The target is an SDR family NAD(P)-dependent oxidoreductase from Actinomycetes.

Target sequence: MLVNNAGTAVTGAFAAVPLPRTLAMMHLNCEALVTLAHLFLSQPEPGDALLNVSSTLAFAPVPNLSVYSATKAFVTSFSESLWYEHKDRGVYVMGLCPGMTATESQPHTGEDVPAGLVQTPEQVVAAALTALRHRKRPTVISPRKNALFATAARNLPRRVVLSTLANDRKPSHEAHPH

Starting minibinder: MRRILISVAHLDDDGDPYVALARPDPDDPDRLIATVYNRGIEPLRSRTFPARAPEVTVPDPNGRPFVLAVIRD

Predicted structure:
Amino acid sequence: MLVNNAGTAVTGAFAAVPLPRTLAMMHLNCEALVTLAHLFLSQPEPGDALLNVSSTLAFAPVPNLSVYSATKAFVTSFSESLWYEHKDRGVYVMGLCPGMTATESQPHTGEDVPAGLVQTPEQVVAAALTALRHRKRPTVISPRKNALFATAARNLPRRVVLSTLANDRKPSHEAHPH
Amino acid sequence: MRRILISVAHLDDDGDPYVALARPDPDDPDRLIATVYNRGIEPLRSRTFPARAPEVTVPDPNGRPFVLAVIRD
């Protein structure tokens, strides 16, 4: 089983982020992820699984995360297509869409986010392992309540989604003008 | 016993990706092979490890280590 976690996040207004940083993120989140998926799936064994790490932000356009959210939409769509292609061959492909995750190297910075929306890495892994036991869903959203966000993003007018996400999202401290 | 292999990628100085993948050695089920590939899927270097290793490391072309975690259930 392979967890495909080749990626990074770059935040900030698109015009203010140095272009090389944005292009590097695209190469890691999309190209490297596709390369690893191709290498893994060229030598599949019965019972193999491929988990592509996406994001809850894959389901909506996000101001100040424009390219990031687009790359995660790419990963999610790619994973769903591969799930269908491999479902009858004994190989399970899924897109994992975690929300806010506290890590030692990138601790959560959203001070106004309710505690119930922030996950530990262990909770994300547990959700992934549960999905791998059942091998049914092409997309796994964690925590499960974030599925409400995905449903809302799919069914609300795009203008409403964009204005909501622009008001809730602040630029990262790491978004530096060159 | 199932193995969960975590993959990683680095960028070279030109912004091109290097990727690292660990897989079982086809000739020895008690060993893992970790290989670094370029964009063209050319294997650049490989290292072998015991299958029970909790992680494996292989340097990218710039000497930065890829660290591949091996998780078992």
């Amino acid at each position: 089983m392979l967890v495909n976690n080749a990626g990074t996040a770059v935040t900030g207004a698109f015009a203010a982020v140095p272009l090389p940083r944005t292009l590097a993120m695209m190469h890691l989140n999309c190209e490297a992820l596709v390369t690893l998926a191709h290498l893994f799936l060229s030598q599949p064994e019965p019972g193999d699984a491929l988990l592509n790490v996406s994001s809850t932000l894959a389901f909506a356009p996000v101001p100040n995360l424009s390219v990031y959210s687009a790359t995660k939409a790419f990963v999610t769509s790619f994973s769903e297509s591969l799930w269908y292609e491999h479902k009858d061959r004994g190989v399970y492909v899924m897109g994992l869409c975690p929300g806010m995750t506290a890590t030692e190297s990138q601790p959560h910075t959203g001070e106004d986010v309710p505690a119930g929306l922030v996950q530990t890495p262990e909770q994300v892994v547990a959700a992934a392992l549960t999905a791998l036991r059942h091998r049914k869903r092409p997309t796994v959203i964690s925590p499960r309540k974030n599925a409400l966000f995905a449903t809302a993003a799919r069914n609300l007018p795009r203008r409403v989604v964009l204005s909501t996400l622009a008001n809730d999202r602040k630029p990262s401290h790491e978004a530096h003008p060159h | 016993m199932r193995r969960i292999l975590i993959s990683v990628a680095h960028l070279d100085d030109d912004g091109d990706p290097y990727v690292a993948l660990a897989r079982p050695d086809p000739d020895d089920p008690d060993r893992l092979i970790a290989t670094v590939y370029n964009r063209g899927i050319e294997p650049l270097r490989s290292r072998t490890f015991p299958a029970r290793a909790p992680e494996v490391t292989v340097p990218d072309p710039n000497g930065r280590p890829f660290v591949l975690a091996v998780i078992r259930d």

All structures and effects described here are model predictions, untested by experiment.

## Mutant 1: positions 4 and 39

Replacing I with L at binder position 4 and R with L at position 39 is predicted to impair binding relative to the starting design, our baseline. In the first strand, L4 keeps the contact with target M1 and adds V3. Loop residue 39 gains target T35 but loses its salt bridge to E31. That loss is a plausible cause, though neither replacement is isolated.

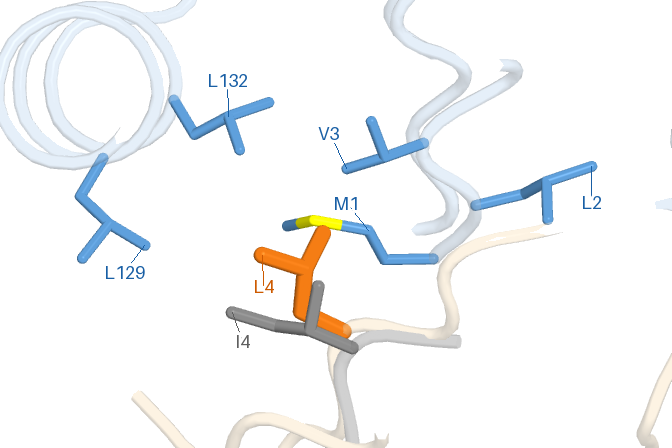
I to L at position 4 near target M1 and V3, with the old side chain gray, the new one orange and target residues blue. Only one of the repeated predictions is pictured each time, with dashes for its possible hydrogen bonds; a bond that most other predictions lack is treated as absent in the text.

## Mutant 2: position 21

If you change L to N at position 21, predicted binding goes down. From the second strand, L21 rests against target L2, L39 and F40, whereas N21 reaches only L36. A short polar amide seems a poor cover for this hydrophobic patch.

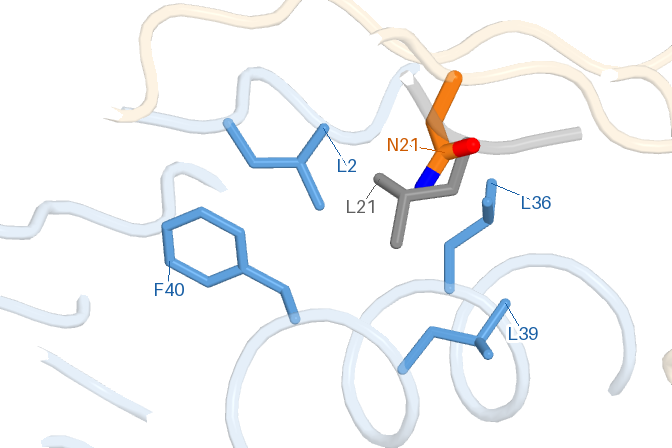
L to N at position 21, with target L2, L36, L39 and F40.

## Mutant 3: position 4

The change from I to Q at position 4 is predicted to hurt binding. Both residues lie against target M1, so the contacts alone do not explain the drop. Glutamine's polarity may suit these nonpolar surroundings less well.

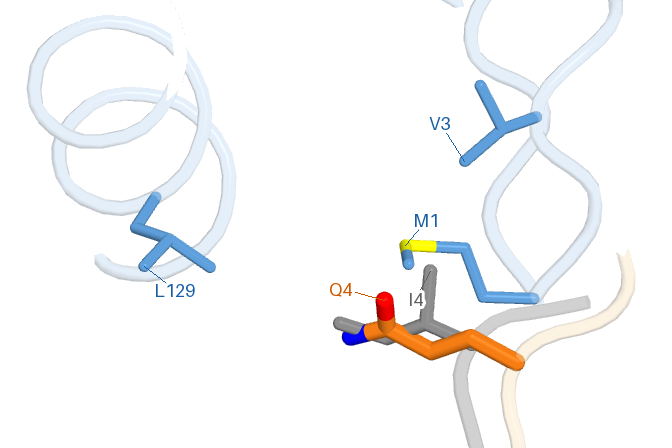
I to Q at position 4, with target M1, V3 and L129.

## Mutant 4: positions 7, 21 and 37

With S to R at position 7, L to F at 21 and Y to V at 37, affinity is expected to fall sharply. The model cannot place this mutant reliably. In the baseline, S7 tucks against target L2 and L36 and hydrogen-bonds to V3 and N4, while Y37, in the third strand, leans on target L39. Arginine may crowd position 7, but any of these replacements could contribute.

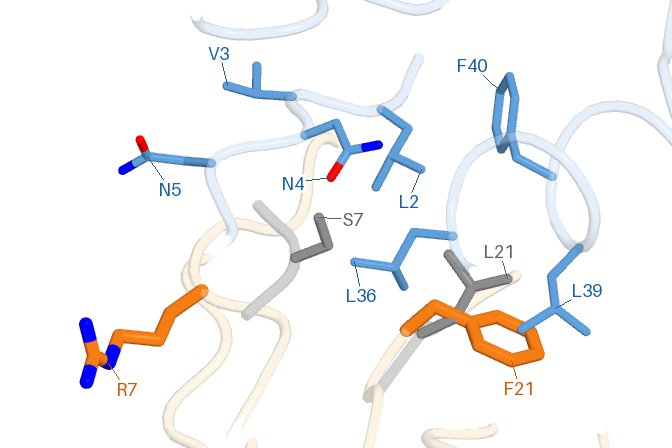
S to R at position 7 and L to F at 21, laid onto the baseline pose, with target L2, V3, L36, L39 and F40.

## Mutant 5: position 41

Predicted binding strength for I to V at position 41 is about level with the baseline. The shorter loop residue still touches target L39, suggesting that isoleucine's extra carbon is dispensable. Binder S7 loses its side-chain hydrogen bond to target V3, and R39 packs less against E31, at no evident cost.

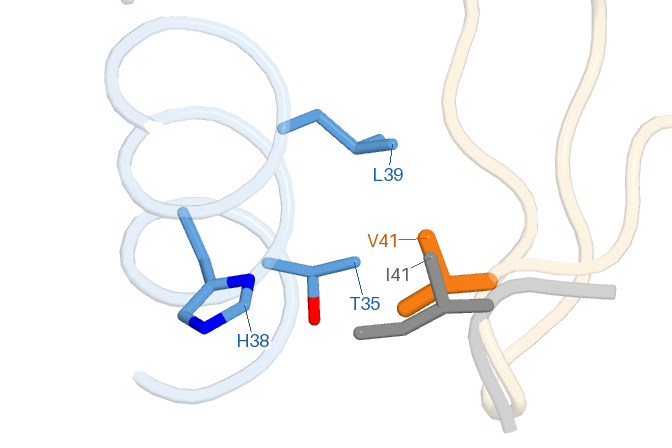
I to V at position 41, with target T35, H38 and L39.

## Mutant 6: position 21

Replacing L with K at position 21 is predicted to impair binding severely, and no dependable bound arrangement emerges. Lysine would bring a charge to the patch formed by target L2, L39 and F40. Together with the asparagine result, this points to a need for a hydrophobic side chain.

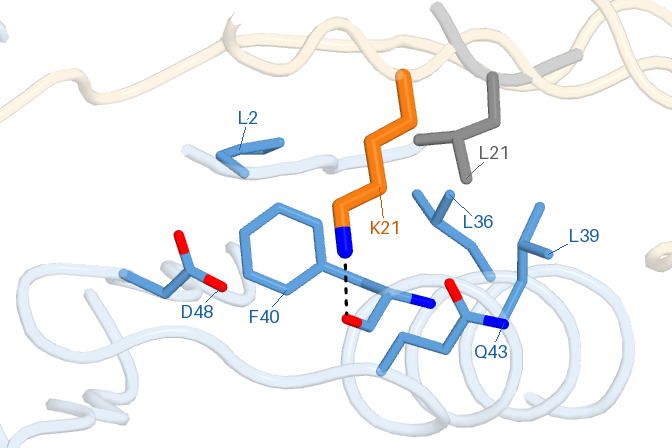
L to K at position 21, with target L2, L36, L39 and F40.

## Mutant 7: position 7

If you change S to F at position 7, predicted binding drops steeply, and the binder's placement becomes uncertain. S7 sits where the binder's first strand pairs with the target strand, its side chain against target L2 and L36. These neighbors are hydrophobic, so the ring's size is the likelier problem.

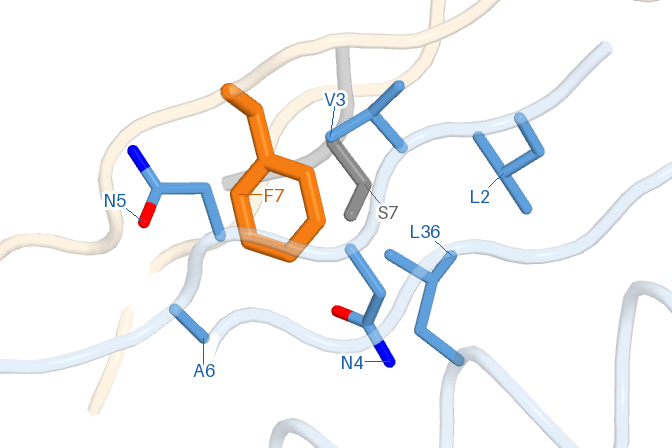
S to F at position 7, with target L2, V3, N4 and L36.

## Mutant 8: positions 11, 39 and 41

The combination of L to W at position 11, R to K at 39 and I to H at 41 is predicted to hurt binding badly. It disturbs L11's packing on target A24 and L28, R39's salt bridge to E31 and I41's contact with target L39. With no trustworthy model of the complex, the damage cannot be apportioned.

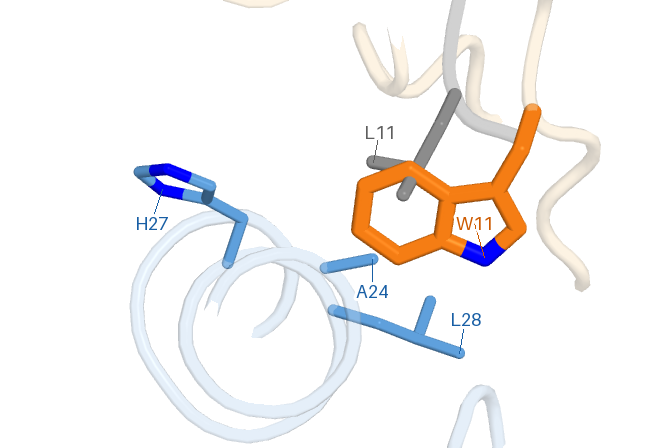
L to W at position 11, with target A24, H27 and L28.

## Mutant 9: position 19

With V to L at position 19, affinity is expected to decrease. V19, in the second strand, fits against A32, T35 and L36 of a target helix, while the mutant has no well-defined bound position. Valine's compact shape and preference for strands may both matter.

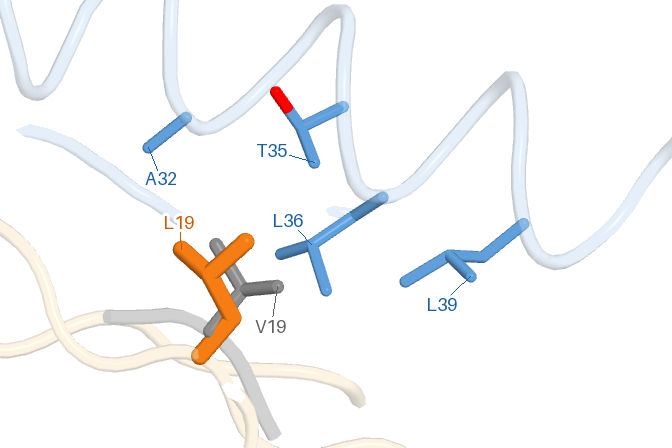
V to L at position 19, with target A32, T35 and L36.

## Mutant 10: position 4

Modelled binding for I to M at position 4 seems level with the baseline. Methionine keeps target M1 and extends to V3 and L129. The position appears to accept another nonpolar chain, but wider contact brings no clear gain, so I4 stays.

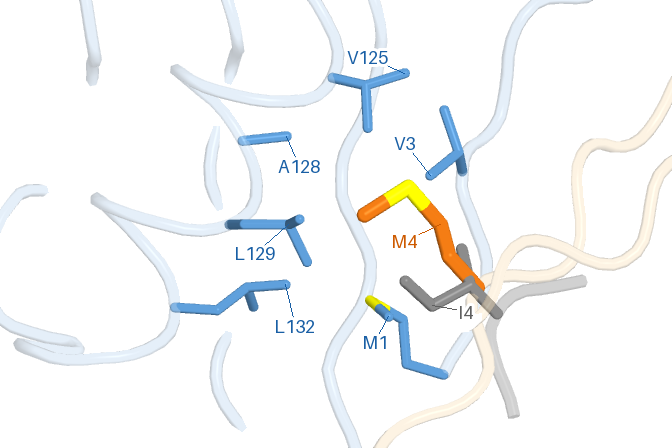
I to M at position 4, with target M1, V3 and L129.

## Mutant 11: position 17

Replacing P with L at position 17 is predicted to improve binding, and this mutant becomes the baseline. L17 meets the same target residues as proline, E31 and A32, and binder L11 now also reaches target H27. Leucine restores a backbone NH and may let the second strand settle better against the helix.

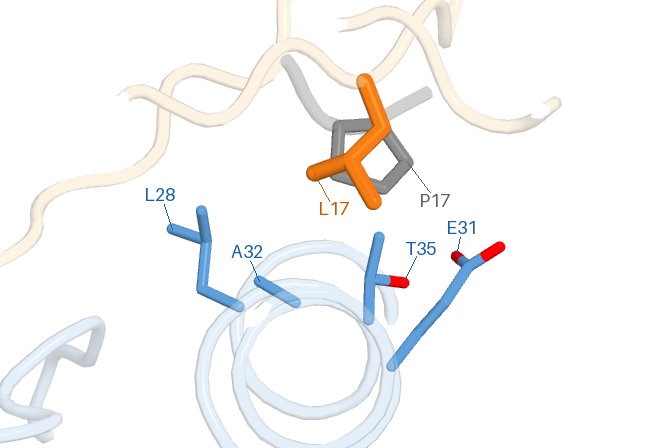
P to L at position 17, with target L28, E31, A32 and T35.

## Mutant 12: position 39

If you change R to K at position 39, predicted binding goes down sharply. Arginine packs against target E31 and forms a salt bridge with it, whereas lysine only grazes it. A hydrogen bond from binder R23 to target Q43 also disappears. Positive charge alone is apparently insufficient, and arginine's reach and broad guanidinium group may be what counts. This replacement could account for much of mutant 8's decline.

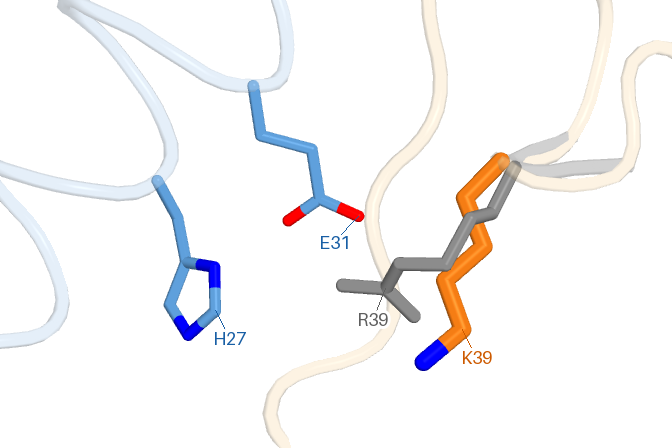
R to K at position 39, with target H27 and E31.

## Mutant 13: positions 4, 7 and 19

Changing I to M at position 4, S to N at 7 and V to M at 19 is expected to hurt binding. M4 adds target V3, and M19 retains valine's partners. N7, however, loses serine's packing and hydrogen bonds and merely brushes target N5, while binder L5 loses its backbone bond to target M1. The strand pairing seems to loosen, making N7 the leading suspect, though it is not tested alone.

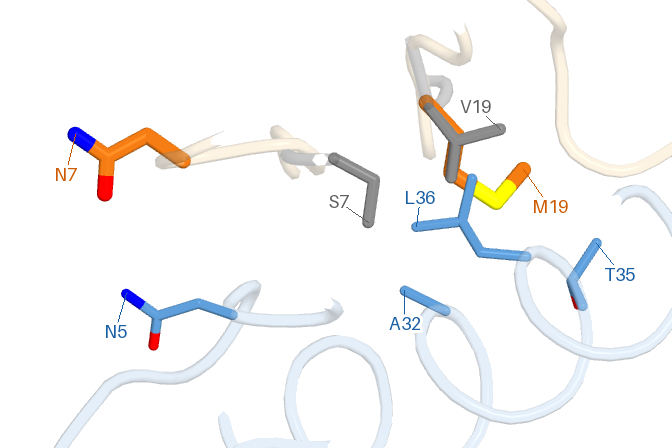
S to N at position 7 and V to M at 19, with the old binder laid onto the new pose, near target N5, A32, T35 and L36.

## Mutant 14: position 11

With L to E at position 11, affinity is expected to decrease. Glutamate still touches target A24 and H27 and adds a hydrogen bond to H27, but gives up L28. The new bond apparently does not repay the lost hydrophobic contact and the cost of partly burying a charge.

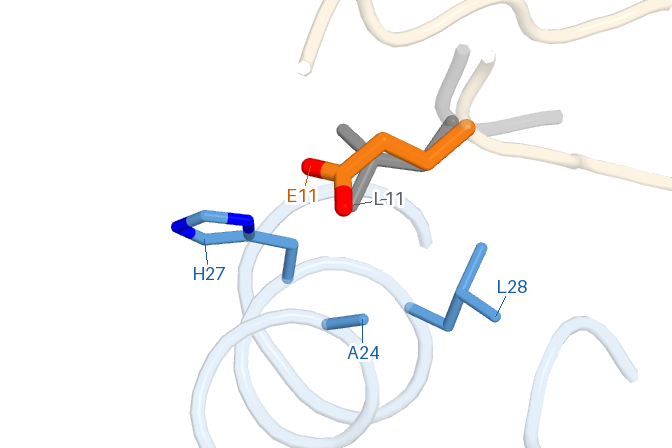
L to E at position 11, with target A24, H27 and L28.

## Mutant 15: positions 7 and 10

Predicted binding strength for S to A at position 7 with H to R at 10 is higher than the baseline's, and both replacements carry forward. A7 keeps the packing on target L2 and L36 and the backbone bond to V3, so serine's hydroxyl bonds appear dispensable. Binder I6 gains target V3, and L21 gains L36. Residue 10 scarcely meets target L28 in either form, making alanine the likelier contributor, although the two are not separated.

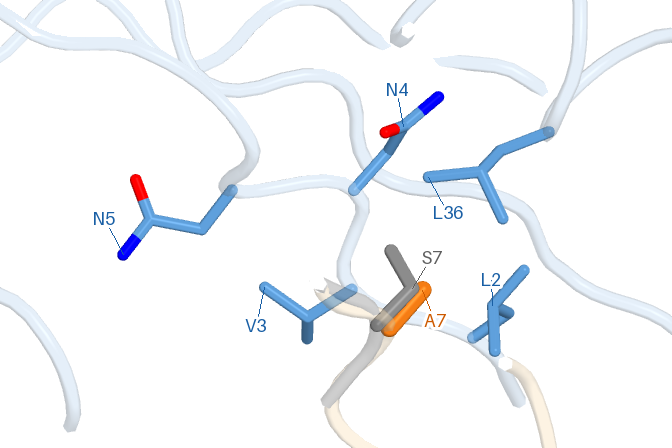
S to A at position 7, with target L2, V3, N4 and L36.

## Mutant 16: positions 2 and 5

Replacing R with I at position 2 and L with M at 5 makes little difference to predicted binding, and neither is kept. Loop residue 2 only skims target L132 before and after. Position 5 pairs with target M1 and V3 through its backbone, which methionine does equally well.

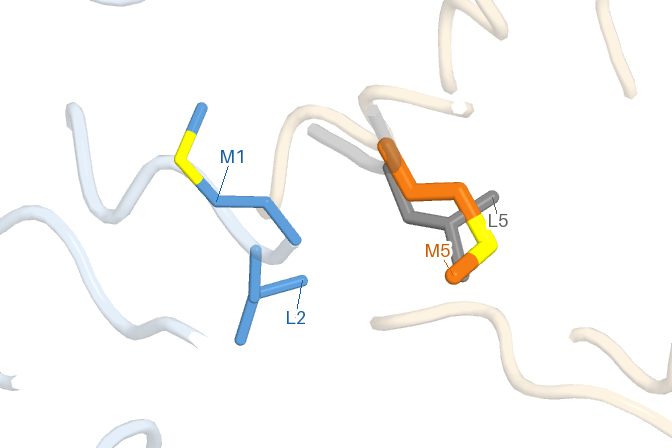
L to M at position 5, with target M1 and L2.

## Mutant 17: positions 1, 5 and 21

If you change M to E at position 1, L to F at 5 and L to F at 21, predicted binding goes up, and all three are kept. Binder residue 1 has no persistent target contact either way, and F5 preserves the backbone pairing. In the baseline, L21 touches target L36 and L39; F21 also covers L2 and F40. This fuller coverage is the likeliest source of the gain, though it is not isolated. It also suggests that F21 is not the main problem in mutant 4.

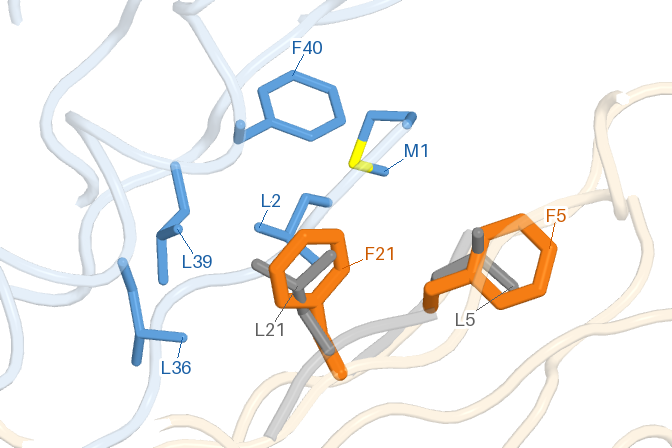
L to F at positions 21 and 5, with target M1, L2, L36, L39 and F40.

## What the predictions favor

Mutant 17 is the best design overall, with a confidently modelled interface and far better predicted binding than the start. It carries E1, F5, A7, R10, L17 and F21.

Final sequence: ERRIFIAVARLDDDGDLYVAFARPDPDDPDRLIATVYNRGIEPLRSRTFPARAPEVTVPDPNGRPFVLAVIRD

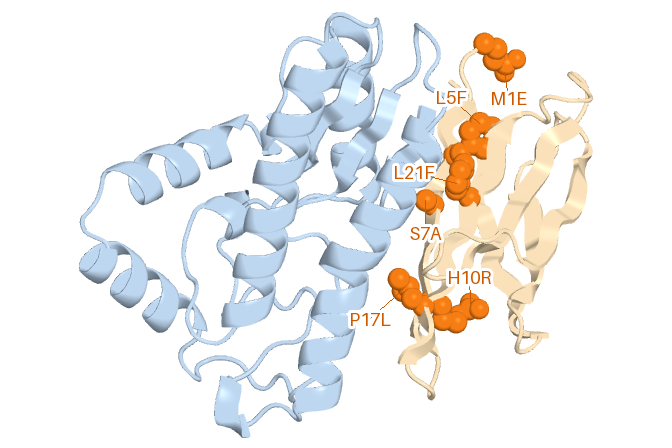
The final complex, with the target pale blue, the binder pale orange and side chains that differ from the start as orange spheres.

The predictions favor a binder that pairs one strand with the target's M1 to V3 segment and lays nonpolar side chains against the neighboring helix. Binder positions 3, 5 and 7 supply the backbone hydrogen bonds. Position 5 accepts several hydrophobic residues, position 4 suits I or M, and position 7 does best with something very small, such as alanine.

Along the helix, the models favor leucine at 11 against target A24 and H27, leucine at 17 against E31 and A32, and valine at 19 against A32, T35 and L36. Position 21 calls for a large hydrophobic residue spanning target L2, L36, L39 and F40. Binder Y37 and either I or V at 41 also rest on target L39. Arginine at 39 provides the salt bridge to target E31.

The predictions argue against bulk at 7, leucine at 19, polar or charged residues at 4, 11 and 21, and giving up R39, even for lysine.